Nanobody mutations against a bacterial DUF6194 domain-containing protein

The target is a bacterial DUF6194 domain-containing protein: MMKQVDFEAFIMGLPNVQREENFGYSLFFVGDDRSLPFVTIIDSDNDYDNVSNLNRKDVFRLNIGVSKETFNNLITGPLDGDIDYSVLNVFLPHPHYSRQHFVCILNPDGENVEKTKQLIVEAHSIAEERLHRKDRS

The starting nanobody, numbered sequentially and not by an antibody scheme, is: QVQLVESGGGVVQPGRSLRLSCAASGFTFSKSLMGWYRQAPGKQRELVAYILGSDDSTRYADSVKGRFTISRDNSKNTMYLQMNSLKPEDTAVYYCARQDDSDFWKSYWGQGTQVTVSS

Predicted structure:
Amino acid sequence: MMKQVDFEAFIMGLPNVQREENFGYSLFFVGDDRSLPFVTIIDSDNDYDNVSNLNRKDVFRLNIGVSKETFNNLITGPLDGDIDYSVLNVFLPHPHYSRQHFVCILNPDGENVEKTKQLIVEAHSIAEERLHRKDRS
Amino acid sequence: QVQLVESGGGVVQPGRSLRLSCAASGFTFSKSLMGWYRQAPGKQRELVAYILGSDDSTRYADSVKGRFTISRDNSKNTMYLQMNSLKPEDTAVYYCARQDDSDFWKSYWGQGTQVTVSS
Repeated sequence: MMKQVDFEAFIMGLPNVQREENFGYSLFFVGDDRSLPFVTIIDSDNDYDNVSNLNRKDVFRLNIGVSKETFNNLITGPLDGDIDYSVLNVFLPHPHYSRQHFVCILNPDGENVEKTKQLIVEAHSIAEERLHRKDRS
Repeated sequence: QVQLVESGGGVVQPGRSLRLSCAASGFTFSKSLMGWYRQAPGKQRELVAYILGSDDSTRYADSVKGRFTISRDNSKNTMYLQMNSLKPEDTAVYYCARQDDSDFWKSYWGQGTQVTVSS
């Protein structure tokens, strides 16, 4: 079983990753670009993000910025229905950042552990590409 | 423009108290998610406490529970940190922080106020 700290270590092992903490979020960026993190982790409810009932012991939500293609392949249901954001181990559209193709999952388990790692690597690659575009301008 | 200005820091002996203030402007202060962070020399910035805008419930770092109290006065647009029973390990620059209400992964920070606890 992979805990929150194990996912954070995996993310920090990727190239050129910087971590910040803001009001219960662990935010992960590539390089010095602070416009959009590629992955965030939250482990407690706050005023703006409280749909996942995160005040349960050892519950956390990973939020991962994937490609449009990956988002559409993972998220096949309605984006505006009654989604239960408190369910563990299910990929869901992010409640606030689905336009940026963020997906989320609480406490990945089983085969979703490896899938989550794959998505994190994808998100990192997207963020690297974004940084390279800024360097050319 | 969002502005956060801390005051009330200083040099005090162990066991003494200080009250920090954060004067805020440039946003709707009431109902804002705000807090205090600190950074000691050679260490990463860490949470001290924050207060929820919705119900004023509070969260504290374990190292300060029972000694520090966060509060705010909406009529003065000011957040406070009452620091009692100060210890040398509380020595740090203390920062007022506010979570952006549109980009939930963005925060605003003040310039900091130094607190030094030494004999």

All structures here are computed, and each effect comes from comparing predicted interfaces, with nothing measured.

1. S54N changes a serine in the binder's CDR2 that hydrogen-bonds to target Asp47 through both backbone and side chain. What happens to predicted binding is that it stays put. Asn54 keeps both bonds and also rests against Asp47, so one small polar residue seems to stand in for another. The starting nanobody remains the parent sequence, the one that each new design is made from and compared with.

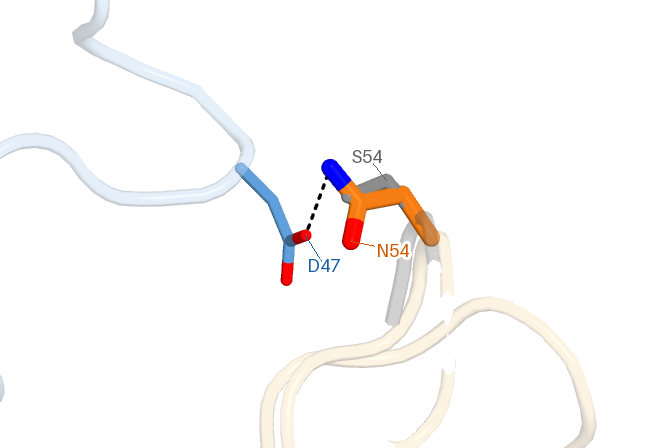
S54N beside target Asp47, with the old side chain in gray, the new one in orange and target residues in blue. Here and below, any dashes link polar atoms that lie close in one sampled model; the text follows the consensus of the predictions, so the two can differ.

2. S54I replaces the same serine, and the hydroxyl it offers target Asp47, with a branched hydrocarbon. The predicted effect is that binding gets neither stronger nor weaker. Ile54 keeps the backbone hydrogen bond and lies against Asp47, which suggests that the side-chain bond is dispensable or that the added contact makes up for it. The parent sequence is unchanged.

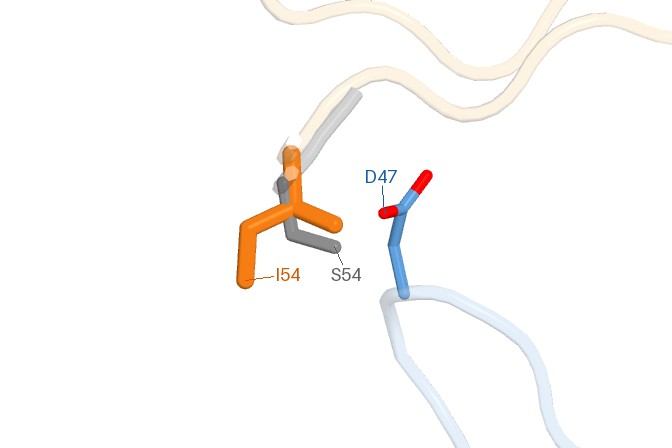
S54I on the binder, with target Asp47.

3. R59L removes a CDR2 arginine that hydrogen-bonds to target Ser44. This design is predicted to bind the target more loosely than the parent sequence. Leu59 makes no lasting contact with the target, probably because it has neither the reach nor the polar tip of arginine. Arg59 stays.

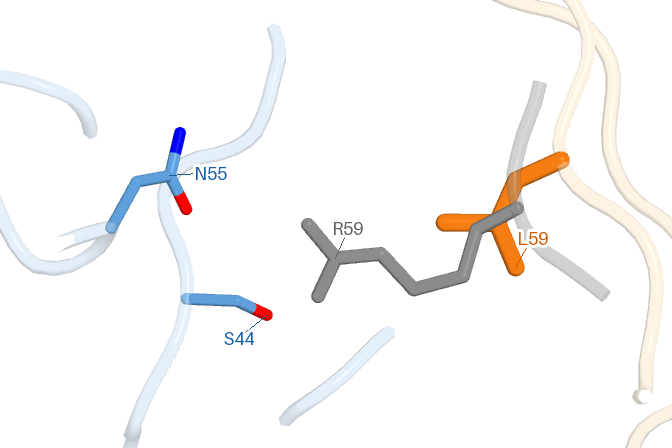
R59L shown with target Ser44 and Asn55.

4. F104Y adds a hydroxyl to a CDR3 phenylalanine whose ring lies against target Tyr48 and His96 and whose backbone hydrogen-bonds to Tyr97. Modelled binding stays about where it was. Tyr104 retains those contacts, touches target Tyr25 and Asp49, and hydrogen-bonds to the backbone of Tyr48. The cost of taking a hydroxyl out of water may cancel what the new contacts offer. The mutation is not kept.

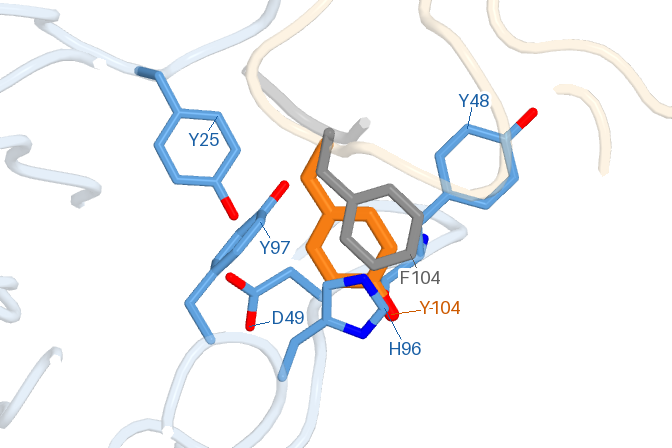
F104Y among target Tyr25, Tyr48, Asp49, His96 and Tyr97.

5. G53A puts a methyl group on a CDR2 glycine whose backbone hydrogen-bonds to target Asp47. The expected effect is that binding gets stronger. Ala53 makes the same bond, and the gains appear elsewhere: the backbone of binder Leu33 hydrogen-bonds to target Tyr48, binder Tyr37 settles against target Phe23, and binder Tyr50 hydrogen-bonds to target Ser44. Alanine is less flexible than glycine, so it may steady the loop in a shape that seats the neighbouring residues better. G53A joins the parent sequence.

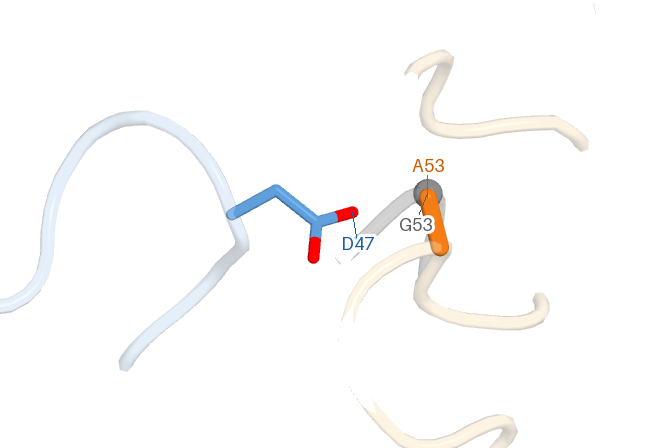
G53A next to target Asp47.

6. Q99F puts an aromatic ring in place of a CDR3 glutamine that sits against target Phe23 and Tyr48. With this mutation, the nanobody is predicted to bind far more loosely. Phe99 reaches target Asn22 and Tyr25 as well, but the binder shifts on the target. Its Leu33 loses the backbone bond to Tyr48, and its Tyr37 comes away from target Glu21. The ring is probably too bulky to fit without displacing other contacts. The parent sequence stands.

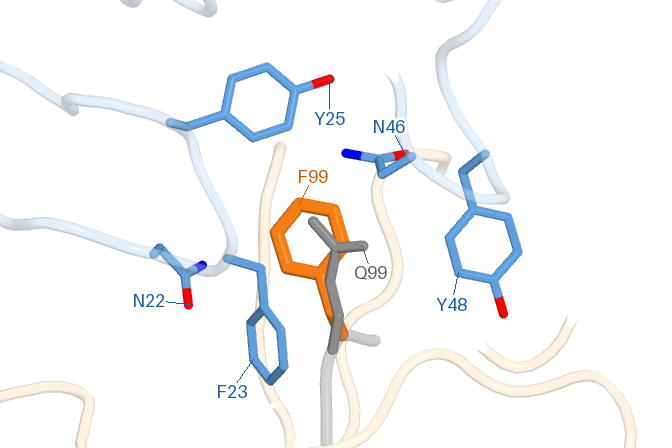
Q99F with target Asn22, Phe23, Tyr25, Asn46 and Tyr48.

7. A53R swaps the CDR2 alanine, which meets target Asp47 through a backbone hydrogen bond, for a long, positively charged residue. What happens to computed binding is that it goes down. Arg53 keeps that bond, leans on target Asp47 and Tyr48, and hydrogen-bonds to Tyr48. However, binder Leu33 loses its contact with target Asn46 and its backbone bond to Tyr48, while binder Tyr50 loses its bond to target Ser44. A large side chain here seems to make its contacts at its neighbours' expense, and Ala53 is retained.

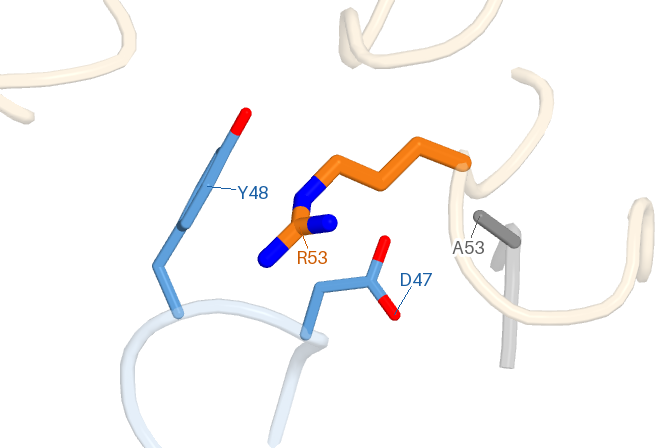
A53R beside target Asp47 and Tyr48.

8. G35I adds a branched side chain at a CDR1 glycine that only grazes target Phe23. The predicted effect is that binding gets much weaker. No reliable bound arrangement emerges, so there are no new contacts to interpret. A reasonable guess is that glycine leaves room for the Phe23 ring and that a side chain takes this room away. Gly35 stays.

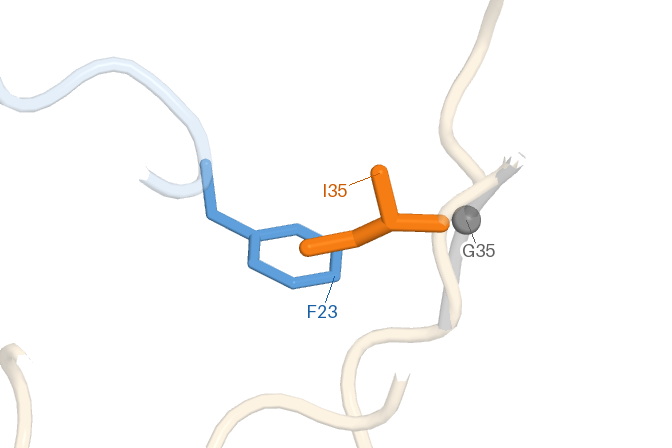
G35I laid onto the pose of the parent sequence, with target Phe23.

9. S107N changes a CDR3 serine that hydrogen-bonds to target Asn22. As modelled, this design binds the target much like the parent sequence. Asn107 keeps the bond and touches target Phe23. Meanwhile, binder Tyr37 gains a hydrogen bond to Asn22 but gives up its contacts with target Glu21 and its bond to the Phe23 backbone. This looks like an even trade, and it is not carried forward.

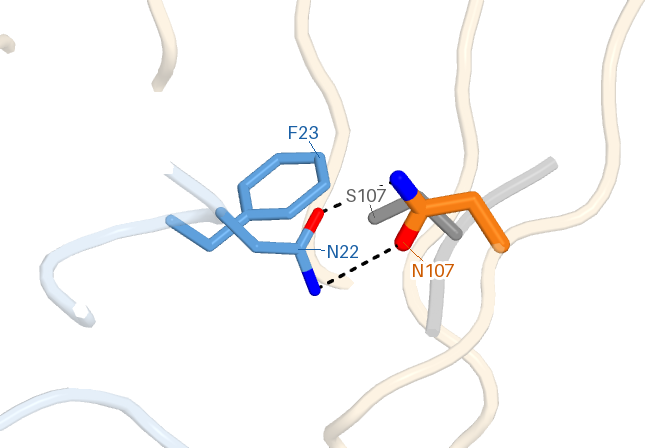
S107N near target Asn22 and Phe23.

10. G35A adds just a methyl group to the CDR1 glycine that brushes target Phe23. What happens to predicted binding is that it falls sharply. As with isoleucine, the nanobody cannot be placed on the target with confidence. Since even the smallest addition is so costly, the position probably needs either the empty space or the backbone freedom that glycine provides. The parent sequence keeps Gly35.

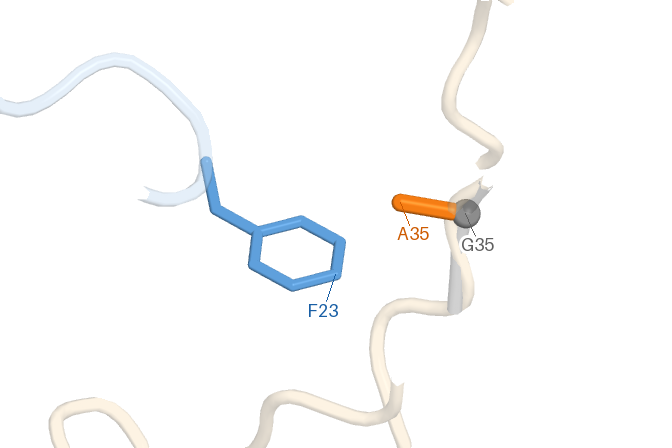
G35A superimposed on the pose of the parent sequence, with target Phe23.

11. S54R puts arginine in place of the CDR2 serine whose backbone and hydroxyl both bond to target Asp47. The computed effect is that binding gets stronger. Arg54 keeps the backbone bond and lies along Asp47. Isoleucine makes those same contacts without benefit, so contacts alone do not explain the gain. The positive charge may suit this acidic target loop, which includes Asp45, Asp47 and Asp49, although Arg54 shows no salt bridge. Binder Ala53 is also present now, unlike in the earlier designs at position 54. S54R is carried forward with G53A.

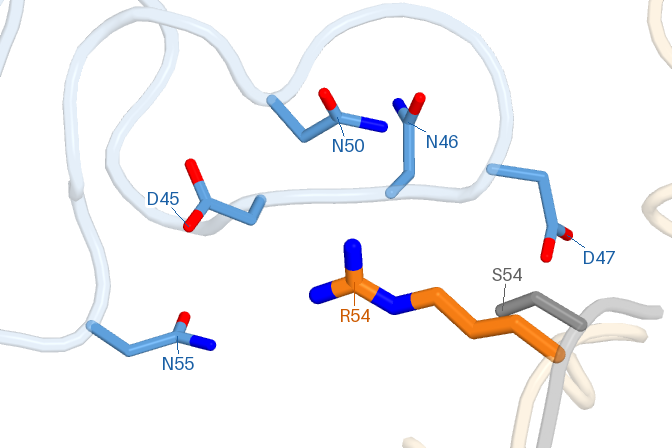
S54R with target Asp45, Asn46, Asp47, Asn50 and Asn55.

12. Y50T shrinks a CDR2 tyrosine that rests against target Phe23. The resulting nanobody is predicted to hold the target far more loosely. Thr50 still touches Phe23, but two links present in the current parent sequence disappear: a hydrogen bond from binder Gln44 to the backbone of target Arg19, and a salt bridge between binder Arg59 and target Asp43. The large ring may help set how the two proteins sit together. Tyr50 stays.

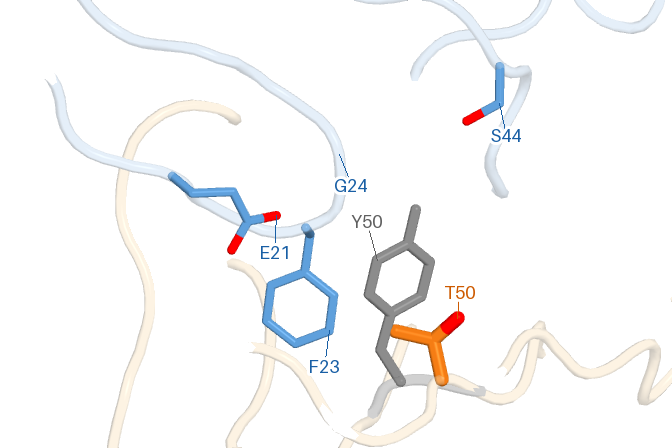
Y50T with target Glu21, Phe23, Gly24 and Ser44.

13. M34I exchanges one hydrophobic residue for another at a CDR1 position in only marginal contact with target Phe23. Predicted binding stays put. Ile34 is just as peripheral, probably because this side chain usually points into the nanobody's own core, where either residue could serve. The mutation is not adopted.

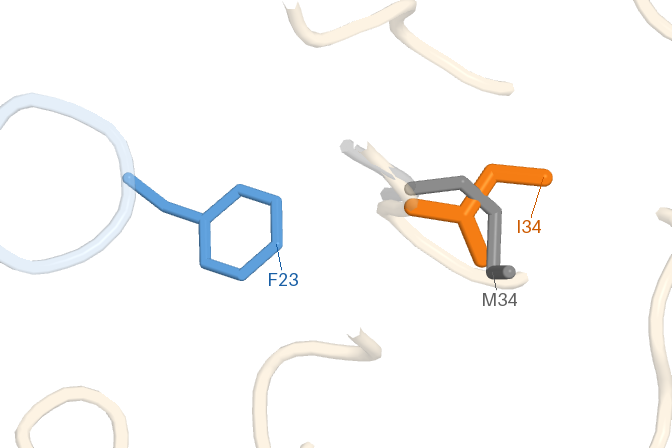
M34I shown with target Phe23.

14. S32Y places a large aromatic residue at a CDR1 serine that lightly touches target Asp47 and Tyr48. The expected effect is that binding gets much weaker. The design yields no dependable model of the complex, so the cause is uncertain. Tyrosine may crowd that target loop or distort CDR1 next to binder Leu33. Ser32 is retained.

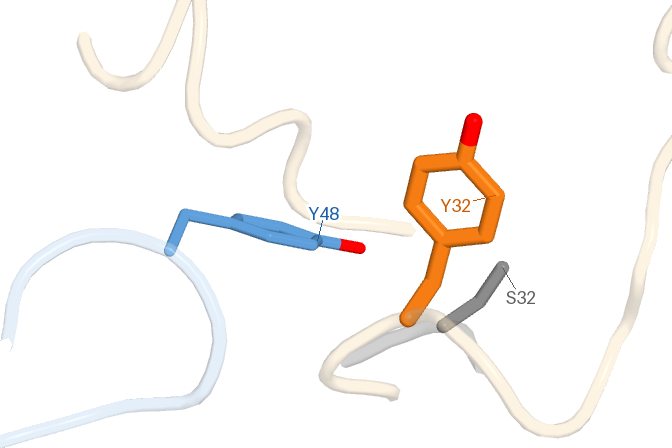
S32Y laid onto the pose of the parent sequence, with target Tyr48.

15. L52H replaces a CDR2 leucine lying against target Asn46 and Asp47. This design is predicted to bind about as tightly as the parent sequence. His52 covers the same residues, and binder Lys106 picks up a hydrogen bond to the backbone of target Arg34 with no clear benefit. The position appears to accept either a polar or a nonpolar side chain of roughly this size. Leu52 stays.

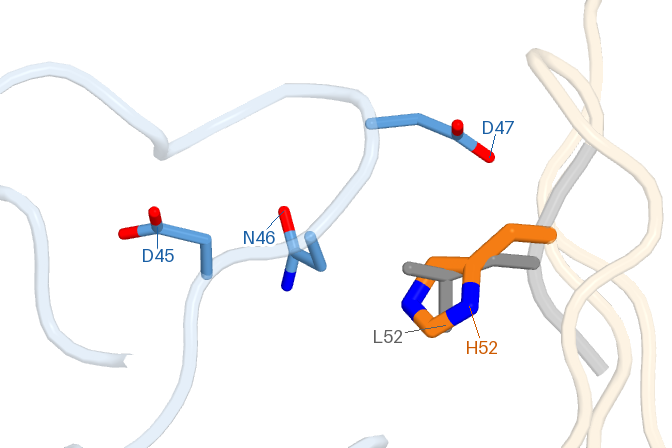
L52H beside target Asp45, Asn46 and Asp47.

16. Y50I trades the CDR2 tyrosine on target Phe23 for an aliphatic side chain. What happens to modelled binding is that it goes down. Ile50 still meets Phe23, but the links from binder Gln44 to target Arg19 and from binder Arg59 to target Asp43 are again lost. CDR3 contacts also change: binder Asp103 releases target Tyr97, binder Ser102 and Phe104 make new contacts with it, and binder Trp105 bonds to the backbone of target Ser35. Isoleucine costs less than threonine, perhaps because it replaces more of the ring's hydrophobic bulk. The parent sequence is unchanged.

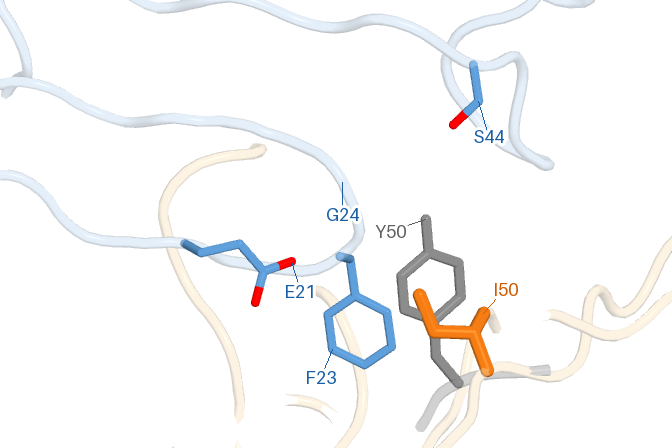
Y50I among target Glu21, Phe23, Gly24 and Ser44.

17. Q99N shortens by one methylene the CDR3 glutamine that contacts target Phe23 and Tyr48. The predicted effect is that binding gets stronger. Asn99 still touches both rings, and its backbone now hydrogen-bonds to Tyr48. Further along the loop, the backbone of binder Ser102 bonds to target His96, and binder Lys106 bonds to the backbone of target Arg34. Taken with the phenylalanine result, this suggests a tight space where a shorter side chain lets CDR3 settle closer. Q99N enters the parent sequence.

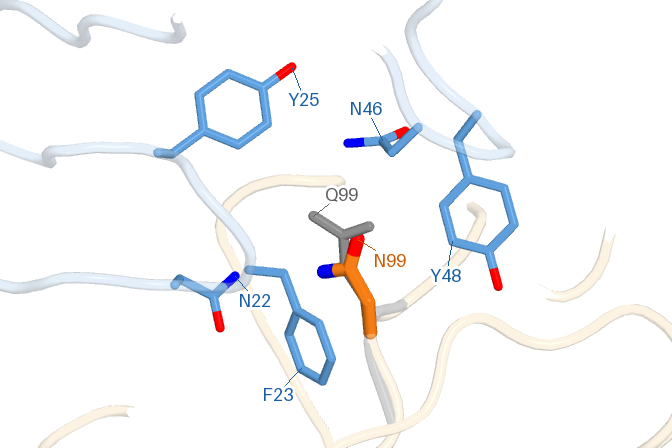
Q99N with target Asn22, Phe23, Tyr25, Asn46 and Tyr48.

18. Y50N puts a small amide in place of the CDR2 tyrosine ring that meets target Phe23. This nanobody is expected to bind far more loosely than the parent sequence. Binder Asn50 remains in touch with Phe23, but the backbone bonds from binder Asn99 to target Tyr48 and from binder Ser102 to target His96 are lost, and binder Phe104 leaves target Tyr25. As with threonine and isoleucine, merely touching Phe23 seems insufficient to support the rest of the interface. The mutation is dropped.

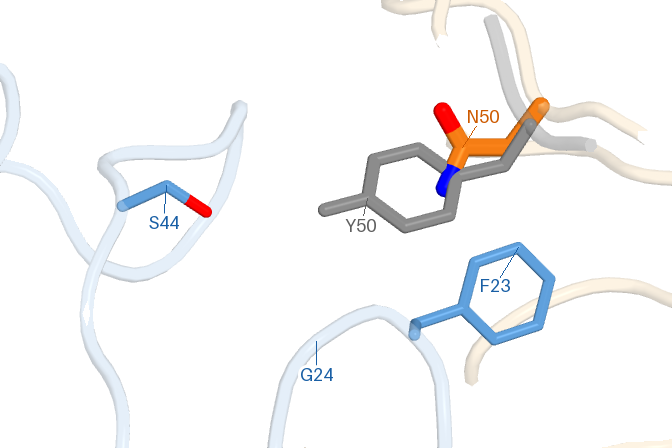
Y50N near target Phe23, Gly24 and Ser44.

The best design overall is design 17, which carries G53A, S54R and Q99N. Its interface is modelled with confidence, and its predicted binding is far better than that of the starting nanobody.

Its sequence is: QVQLVESGGGVVQPGRSLRLSCAASGFTFSKSLMGWYRQAPGKQRELVAYILARDDSTRYADSVKGRFTISRDNSKNTMYLQMNSLKPEDTAVYYCARNDDSDFWKSYWGQGTQVTVSS

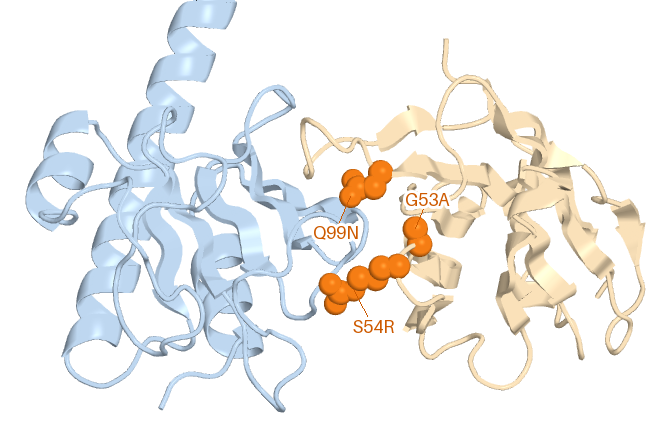
The whole final complex, with the target in pale blue, the binder in pale orange and the side chains from G53A, S54R and Q99N as orange spheres.

For this target, the predictions favor a binder that fits closely around Phe23 and Tyr48. Binder Leu33 and Asn99 touch both rings, while Tyr37, Tyr50 and Ala97 add to the surface around Phe23. Among the residues tried, the binder does best with a large aromatic tyrosine at 50, glycine at 35 and a short amide at 99. In CDR3, Phe104 contacts target Tyr25, Tyr48, Asp49 and His96, and tyrosine serves about equally well there. Binder Trp105 covers a broad, largely hydrophobic target patch that includes Leu27, Leu36, Pro37 and Phe102. The roles of binder Leu33, Tyr37, Ala97 and Trp105 are inferred from contacts alone, since none is mutated.

Along the target's acidic loop, the predictions favor a CDR2 with a small alanine at 53 and arginine at 54, both bonding to Asp47 through their backbones, plus arginine at 59 to pair with Asp43. Binder positions 34, 52 and 107 tolerate the mutations tried without gaining from them. The changes to avoid on the binder are adding a side chain at 35, placing bulky residues at 32, 53 or 99, shrinking Tyr50, and replacing Arg59 with a shorter nonpolar residue. Extra contacts at the mutated position are a poor guide by themselves, because predicted binding often follows what happens across the rest of the interface.